The surface we are looking at belongs to a DUF1854 domain-containing protein from a Planctomycetota bacterium. The binder, a 79-residue minibinder, lays its second helix across a patch of largely nonpolar side chains, while a long acidic loop reaches toward the target's arginines and lysines.

Here is the target: MSGSEGVPAITLARALDRVTAAIDGRPPVPVRLVWARPITGRGQDIALLDDQKTCLAMVGGLAVFAPASRAIAEEELGRRYCIAAITSVHAVRVEFGNRYWDVETDRGRRRFLLREPGKNLTRVSEDHVLIRDTLGNRYVIASLAALDPRSRIEAIRAL

And here is the starting binder: GKIKRIRIDGDEIEIEFEIENPESFFKDLFDLDFDDEDVDWESLFKHRIKRELSKYAKKVKVKVKRKGNILRVSIRLSR

Here is the predicted structure of the unmutated complex.
């Protein structure tokens, strides 16, 4: 079904809380959009994955999409990869399995709930931490050592 | 990877090569976050090759076959 020019024709639409893709004229199927290299090469190589995480298509960037589809792709990728960099920590409160964070980030102040830290907190190194809250928002502490001492003490409570 | 065969026949080119330790190779090539670690790496790789080579060829067919710890890749291009 790929065209002879090698660029797939993809139409994105929203249906029933899902994004669907019609690829090369085929019937729409639910997809998720991901950057294939979200850490080292964001802005390149967008993969469309089905519910079984199989890649159905890959395109070289947002510009491949027609305007309506591009808007959907921008929104979905933006939501998925919105990572707020924590610059200071006002408080972390631990209650049972709940970790309530109150932080400053490069995107403003955020208050969020971290649950199941074995799944939603990743120590990339002793000093570098990735966090996903219960709503799916993502945060990074690029360096625990670079936080002011109070912020570091608070952050350690949830680690 | 080790190239096993290259054949040129008019406007058609066939390339076969092998990649050892494909899991390590995929993790170096793709740095997906922790939600995507269960992705079908072979499908990603196949589409990545197809997209890159389609810049140079009218038709690109890529076959990827795992055999133990070796990934065999067959590519057919026509201009």
């Amino acid at each position: 079904m790929s065209g002879s020019e090698g660029v797939p024709a993809i139409t994105l639409a929203r249906a029933l809380d899902r994004v669907t893709a019609a690829i090369d004229g085929r019937p729409p199927v639910p997809v998720r959009l991901v950057w294939a290299r979200p850490i080292t090469g964001r802005g390149q190589d967008i993969a469309l994955l089905d519910d079984q995480k199989t890649c159905l298509a890959m395109v070289g960037g947002l510009a491949v999409f027609a305007p309506a589809s591009r808007a959907i792709a921008e929104e979905e990728l933006g939501r998925r990869y919105c990572i707020a960099a924590i610059t200071s920590v006002h408080a972390v409160r631990v209650e049972f399995g709940n970790r309530y964070w109150d932080v400053e980030t490069d995107r403003g102040r955020r208050r969020f709930l971290l649950r199941e830290p074995g799944k939603n907190l990743t120590r990339v190194s002793e000093d570098h931490v990735l966090i996903r809250d219960t709503l799916g928002n993502r945060y990074v502490i690029a360096s625990l050592a670079a936080l002011d001492p109070r912020s570091r003490i608070e952050a350690i409570r949830a680690l | 990877g080790k190239i096993k065969r290259i054949r040129i026949d008019g406007d058609e080119i066939e390339i076969e090569f092998e990649i050892e330790n494909p899991e390590s190779f995929f993790k170096d090539l793709f740095d997906l976050d922790f939600d995507d670690e269960d992705v079908d790496w072979e499908s990603l790789f196949k589409h990545r090759i197809k997209r890159e080579l389609s810049k140079y060829a009218k038709k690109v067919k890529v076959k990827v076959k795992r055999k133990g710890n070796i990934l065999r890749v067959s590519i057919r291009l026509s201009r």

Every structure and every shift in binding that follows is computed, not measured. Each variant is built on the best design so far, which we call the template, and compared with it.

## Variant 1: positions 33 and 39

We begin in the binder's loop, with D to W at position 33 and V to D at position 39. D33 forms a salt bridge with target R138, and V39 rests against target L49 and K53. Predicted affinity falls sharply. No reliable bound structure emerges, so we cannot tell which change is responsible.

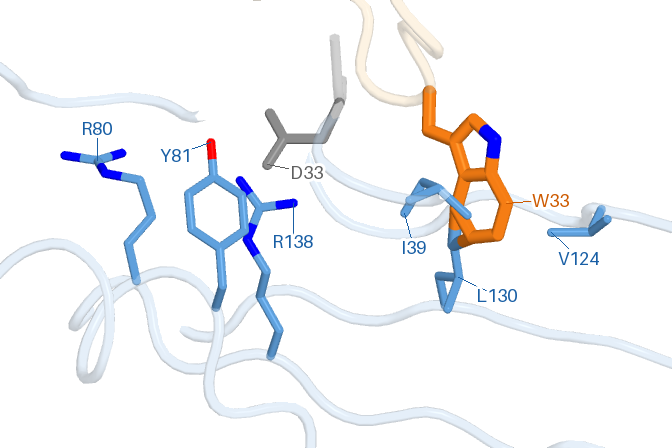
D to W at position 33 near target I39, R80 and R138, with the old side chain gray, the new one orange and target residues blue. Here and below, any dashes link polar atoms that lie close in one sampled model; the text counts only contacts that most of the models share.

## Variant 2: positions 33, 38 and 51

Next come D to F at position 33, D to Y at 38 and R to H at 51. D33 pairs with target R138, D38 touches target K53, and R51 bridges to target D45 while lying along M58, V59 and G60. These changes render the binder far less potent in predicted binding. Its placement is uncertain, leaving no contacts to explain why.

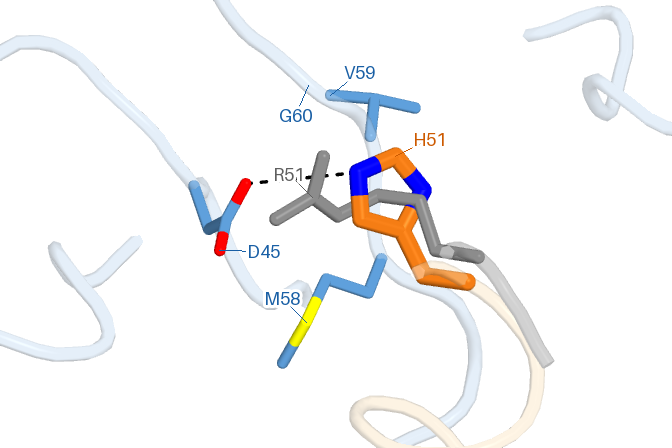
R to H at position 51, beside target D45, M58, V59 and G60.

## Variant 3: positions 31 and 40

Now take D to P at position 31 and D to S at 40. D31 nestles against target R37, I39 and T40, hydrogen bonding to the latter two. D40 touches target T54 and pairs backbone to backbone with K53. In the model, this variant behaves as a severely compromised binder, with no settled position. Proline cannot reproduce aspartate's hydrogen bonds, which may matter, though either change could contribute.

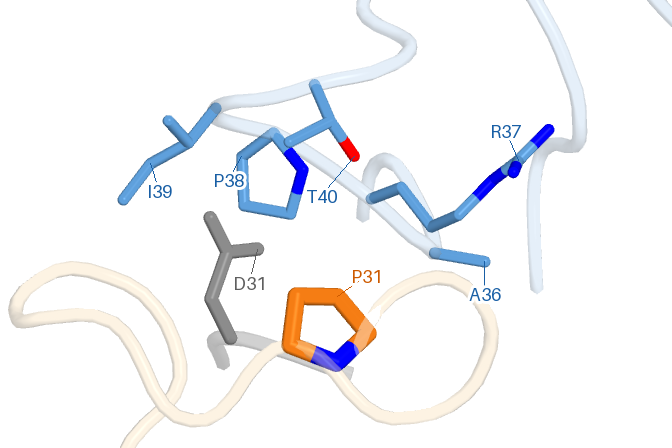
D to P at position 31, beside target residues A36 through T40.

## Variant 4: positions 31, 38 and 58

Here we have D to L at position 31, D to R at 38 and K to R at 58. D31 holds the target loop at I39 and T40, D38 meets target K53, and K58 grazes target G3 and E5. Computed affinity falls, and the binder cannot be placed with confidence. Lost hydrogen bonds at 31 and repulsion from target K53 are both plausible causes.

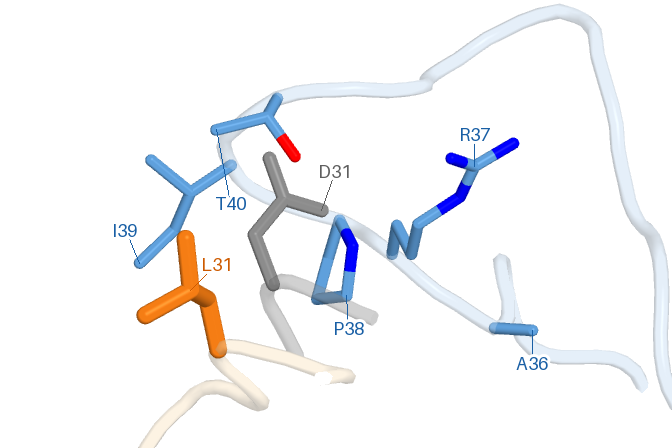
D to L at position 31, with target R37, I39 and T40.

## Variant 5: position 48

In the second helix, consider R to Y at position 48. The arginine touches target M58 and forms a salt bridge with D45, but also sits near the target's positive R37. The change renders the binder more potent in predicted binding, and this becomes our template.

Y48 lies against target D45 and M58, and binder D31 gains a backbone hydrogen bond to target A36. A neutral ring probably preserves the packing while relieving repulsion, which seems worth more than the salt bridge.

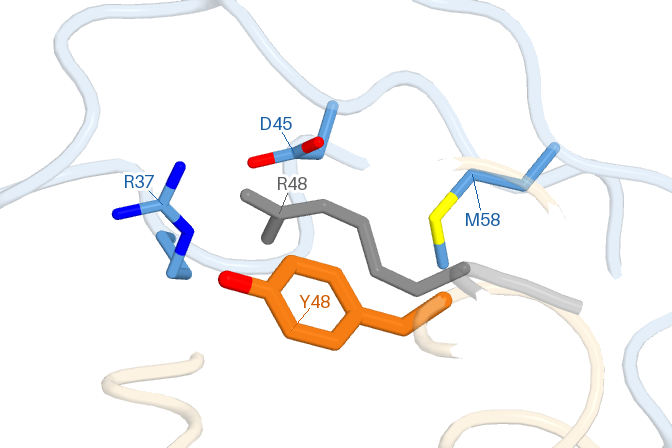
R to Y at position 48, among target R37, D45 and M58.

## Variant 6: positions 38 and 59

We now pair D to E at position 38 with K to R at 59. In this template D38 has a salt bridge to target K53, while K59 has no lasting contact. The variant is predicted to behave much like the template, which we keep. E38 only brushes target K53, and R59 stays free. New contacts, from binder F34 to target L130 and I131 and from binder E37 to target K119, bring no evident benefit.

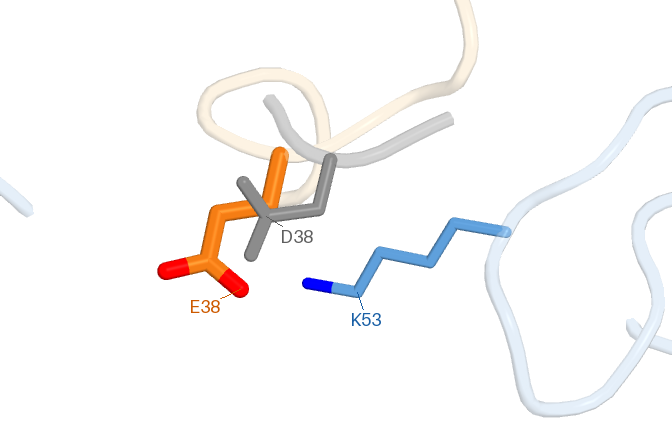
D to E at position 38, next to target K53.

## Variant 7: position 30

What about F to Y at position 30? This phenylalanine, in the first helix, sits against target A36. Expected affinity drops steeply, and no dependable bound arrangement is found. The only addition is a hydroxyl, so the site may lack either room or a hydrogen-bonding partner for it.

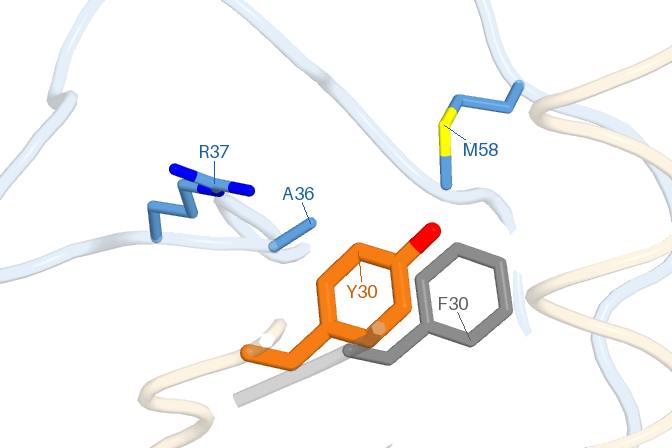
F to Y at position 30, with target A36, R37 and M58.

## Variant 8: positions 9, 30 and 59

F to Y at position 30 now comes with D to R at 9 and K to R at 59. Of the original residues, only F30 steadily touches the target, at A36. The combination renders the binder far less potent in modelled binding.

Y30 still reaches target A36, and neither arginine engages. But binder D31 loses its backbone bond to A36, Y48 leaves target D45, and R51 leaves target G60. The tyrosine is the likely cause, since it is damaging alone.

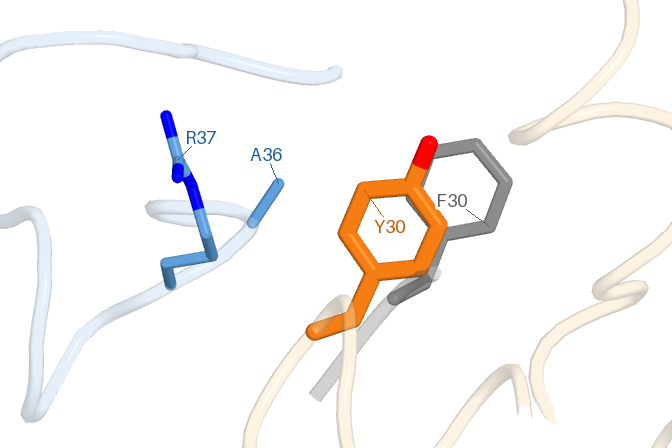
F to Y at position 30, beside target A36 and R37.

## Variant 9: position 38

Here is D to E at position 38 by itself, lengthening the side chain that pairs with target K53. The modelled variant behaves as the template's equal and is not carried forward. E38 hardly reaches K53, binder D31 loses its backbone bond to target A36, and binder D36 loses salt bridges to target R32 and R80. Apparently these interactions contribute little, perhaps because water competes for them.

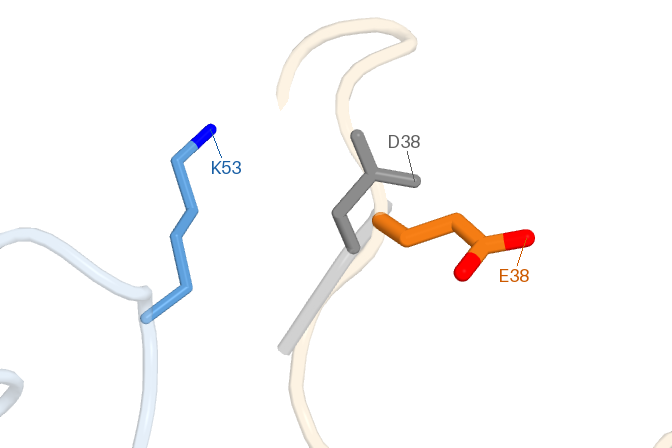
D to E at position 38, shown with target K53.

## Variant 10: positions 27 and 51

Next are K to D at position 27 and R to L at 51. K27 has no stable partner on the target, while R51 pairs with target D45 and covers M58, V59 and G60. Predicted affinity rises, and both changes enter the template.

L51 covers the same stretch without the salt bridge, and D27 makes no steady contact. Binder S54 settles against target G6, while binder D40 and Y48 release target T54 and D45, respectively. Leucine may suit this nonpolar patch better, but the charge reversal at 27 could also help from a distance.

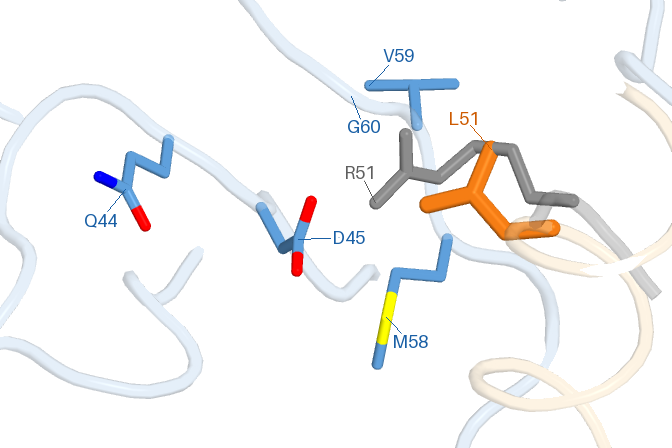
R to L at position 51, with target D45, M58, V59 and G60.

## Variant 11: positions 31, 43 and 58

Consider D to V at position 31, S to N at 43 and K to Q at 58. D31 hydrogen bonds to target A36, I39 and T40, S43 bonds to the backbone of target C55, and K58 skims target S4 through G6. These changes are predicted to leave the binder much less potent.

N43 keeps its bond and Q58 remains peripheral, but V31 merely touches target I39. Binder V39 also loses target L49 and K53. The missing hydrogen bonds at 31 are the leading suspect, though that change is not isolated.

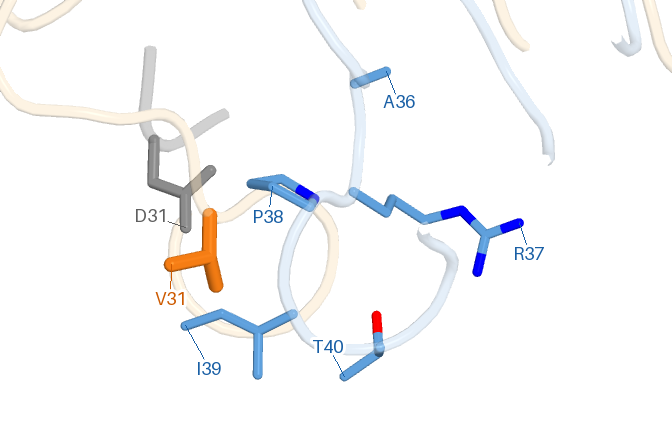
D to V at position 31, along target residues A36 through T40.

## Variant 12: position 44

Now take L to V at position 44, where the leucine leans on target C55 and M58. This variant behaves as a compromised binder in the prediction. V44 retains C55 but loses M58, and the binder shifts. Valine is probably too short to span the patch.

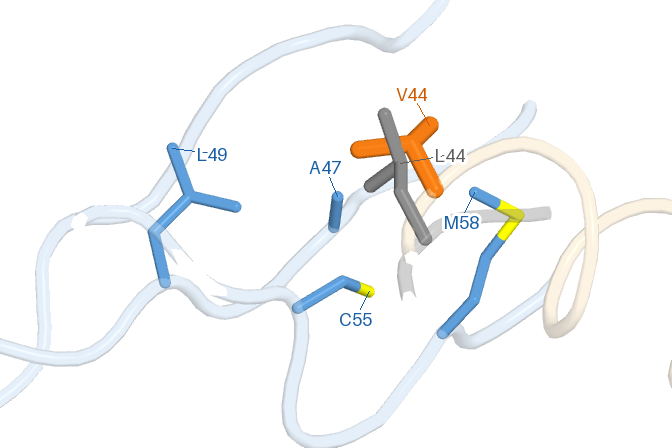
L to V at position 44, facing target A47, L49, C55 and M58.

## Variant 13: position 59

Next is K to R at position 59 alone, a strand residue that just brushes target S4. Computed affinity stays about level, so the template stands. R59 finds no lasting contact, as we might expect of a similar side chain at the interface's fringe.

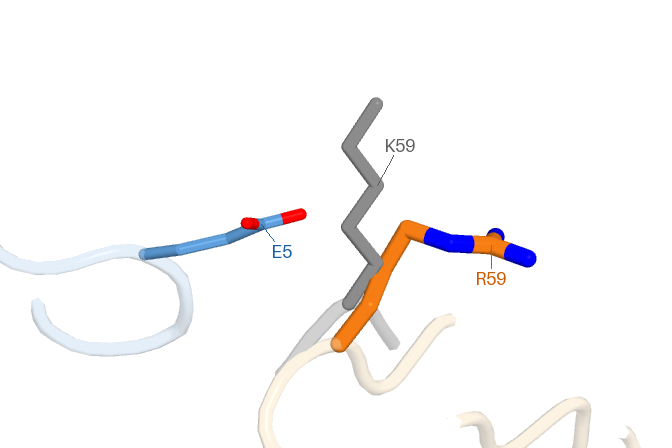
K to R at position 59, with target E5.

## Variant 14: positions 33, 38 and 48

We combine D to V at position 33, D to E at 38 and Y to T at 48. D33 bridges to target R80 and R138, D38 pairs with target K53, and Y48 rests on target M58. Together they render the binder far less potent in computed binding.

V33 now touches target I39 and L130, E38 scarcely meets K53, and T48 keeps M58. Since E38 is tolerated alone, suspicion falls on the lost charge at 33, the smaller side chain at 48, or both.

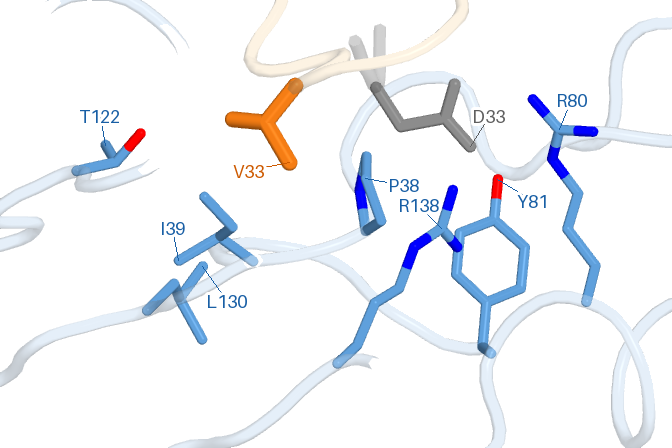
D to V at position 33, among target I39, R80, L130 and R138.

## Variant 15: positions 32, 35 and 44

Here are L to S at position 32, D to E at 35 and L to M at 44. L32 touches target A36, D35 bonds to target K53 and bridges to R132 and R138, and L44 contacts target C55 and M58. The variant is predicted to behave as an improved binder, and it becomes the template.

M44 adds target A36 and A47 to leucine's contacts. S32 disengages, and E35 turns to target P38 and a salt bridge with R80. Binder L29 gains a backbone hydrogen bond to target R37, while binder D33 loses its salt bridges. Methionine's reach is an appealing explanation, given the valine result, but the rearranged loop contacts may matter as much.

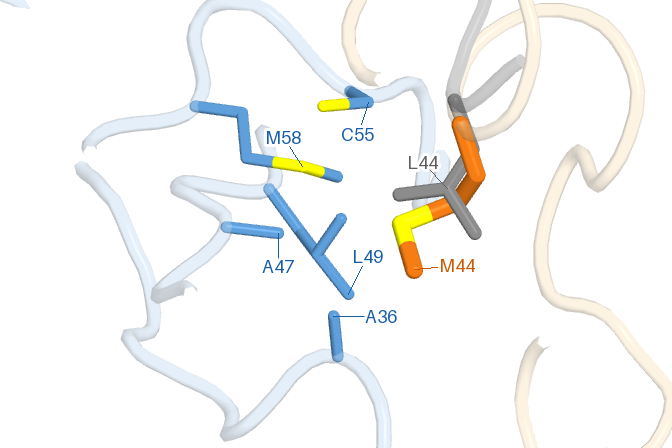
L to M at position 44, with target A36, A47, C55 and M58.

## Variant 16: positions 25, 38 and 50

Now take F to L at position 25, D to E at 38 and K to I at 50. F25 and K50 have no steady target contacts, and D38 only grazes target Q52 and K53. Predicted affinity stays roughly level, and we keep the template. The binder shifts and I50 meets target S4 and G6, while L25 and E38 remain largely uninvolved. Gains and losses along the binder's loop may cancel out.

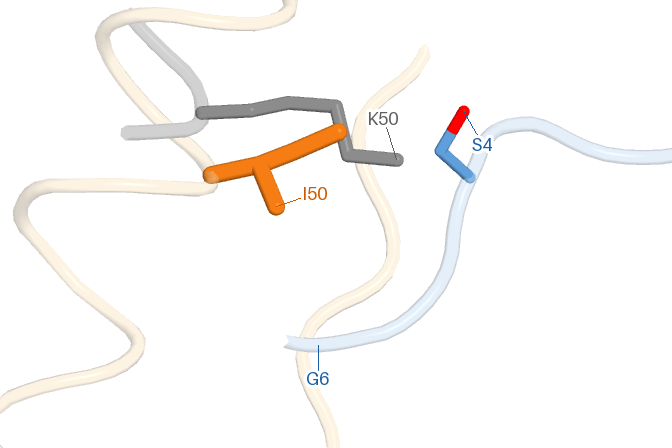
K to I at position 50, beside target S4 and G6.

## What the predictions favor

The best design is variant 15, predicted to bind far better than the start. It carries K to D at position 27, L to S at 32, D to E at 35, L to M at 44, R to Y at 48 and R to L at 51.

Here is its sequence: GKIKRIRIDGDEIEIEFEIENPESFFDDLFDSDFEDEDVDWESMFKHYIKLELSKYAKKVKVKVKRKGNILRVSIRLSR

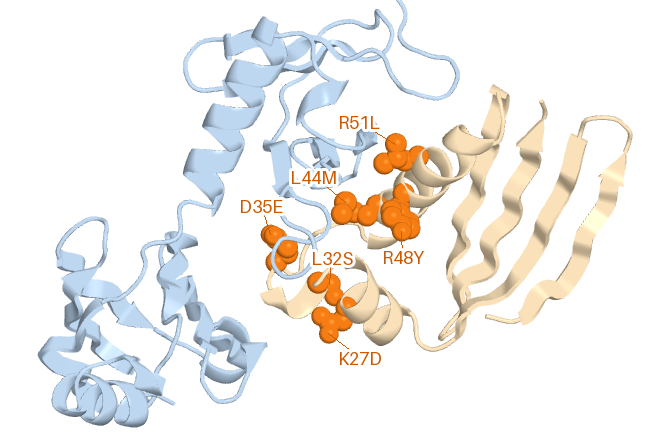
The whole final complex, with the target pale blue, the binder pale orange and side chains that differ from the start as orange spheres.

So what does this target want? The predictions favor uncharged, substantial side chains around target M58: methionine at binder position 44, tyrosine at 48 and leucine at 51, though only the tyrosine's benefit is shown alone. Alongside them, binder D40, S43 and H47 hydrogen bond to the target backbone at K53 and C55.

Against the target loop from A36 to T40, they favor phenylalanine at binder position 30 and a hydrogen-bonding aspartate at 31. Aspartate at 33 is also the safer choice, although its salt bridges appear dispensable and it is never changed alone. Positions 38 and 59 tolerate conservative swaps. The things to avoid are tyrosine at 30, a nonpolar residue at 31, a shortened side chain at 44, and a positive charge at 48 beside target R37.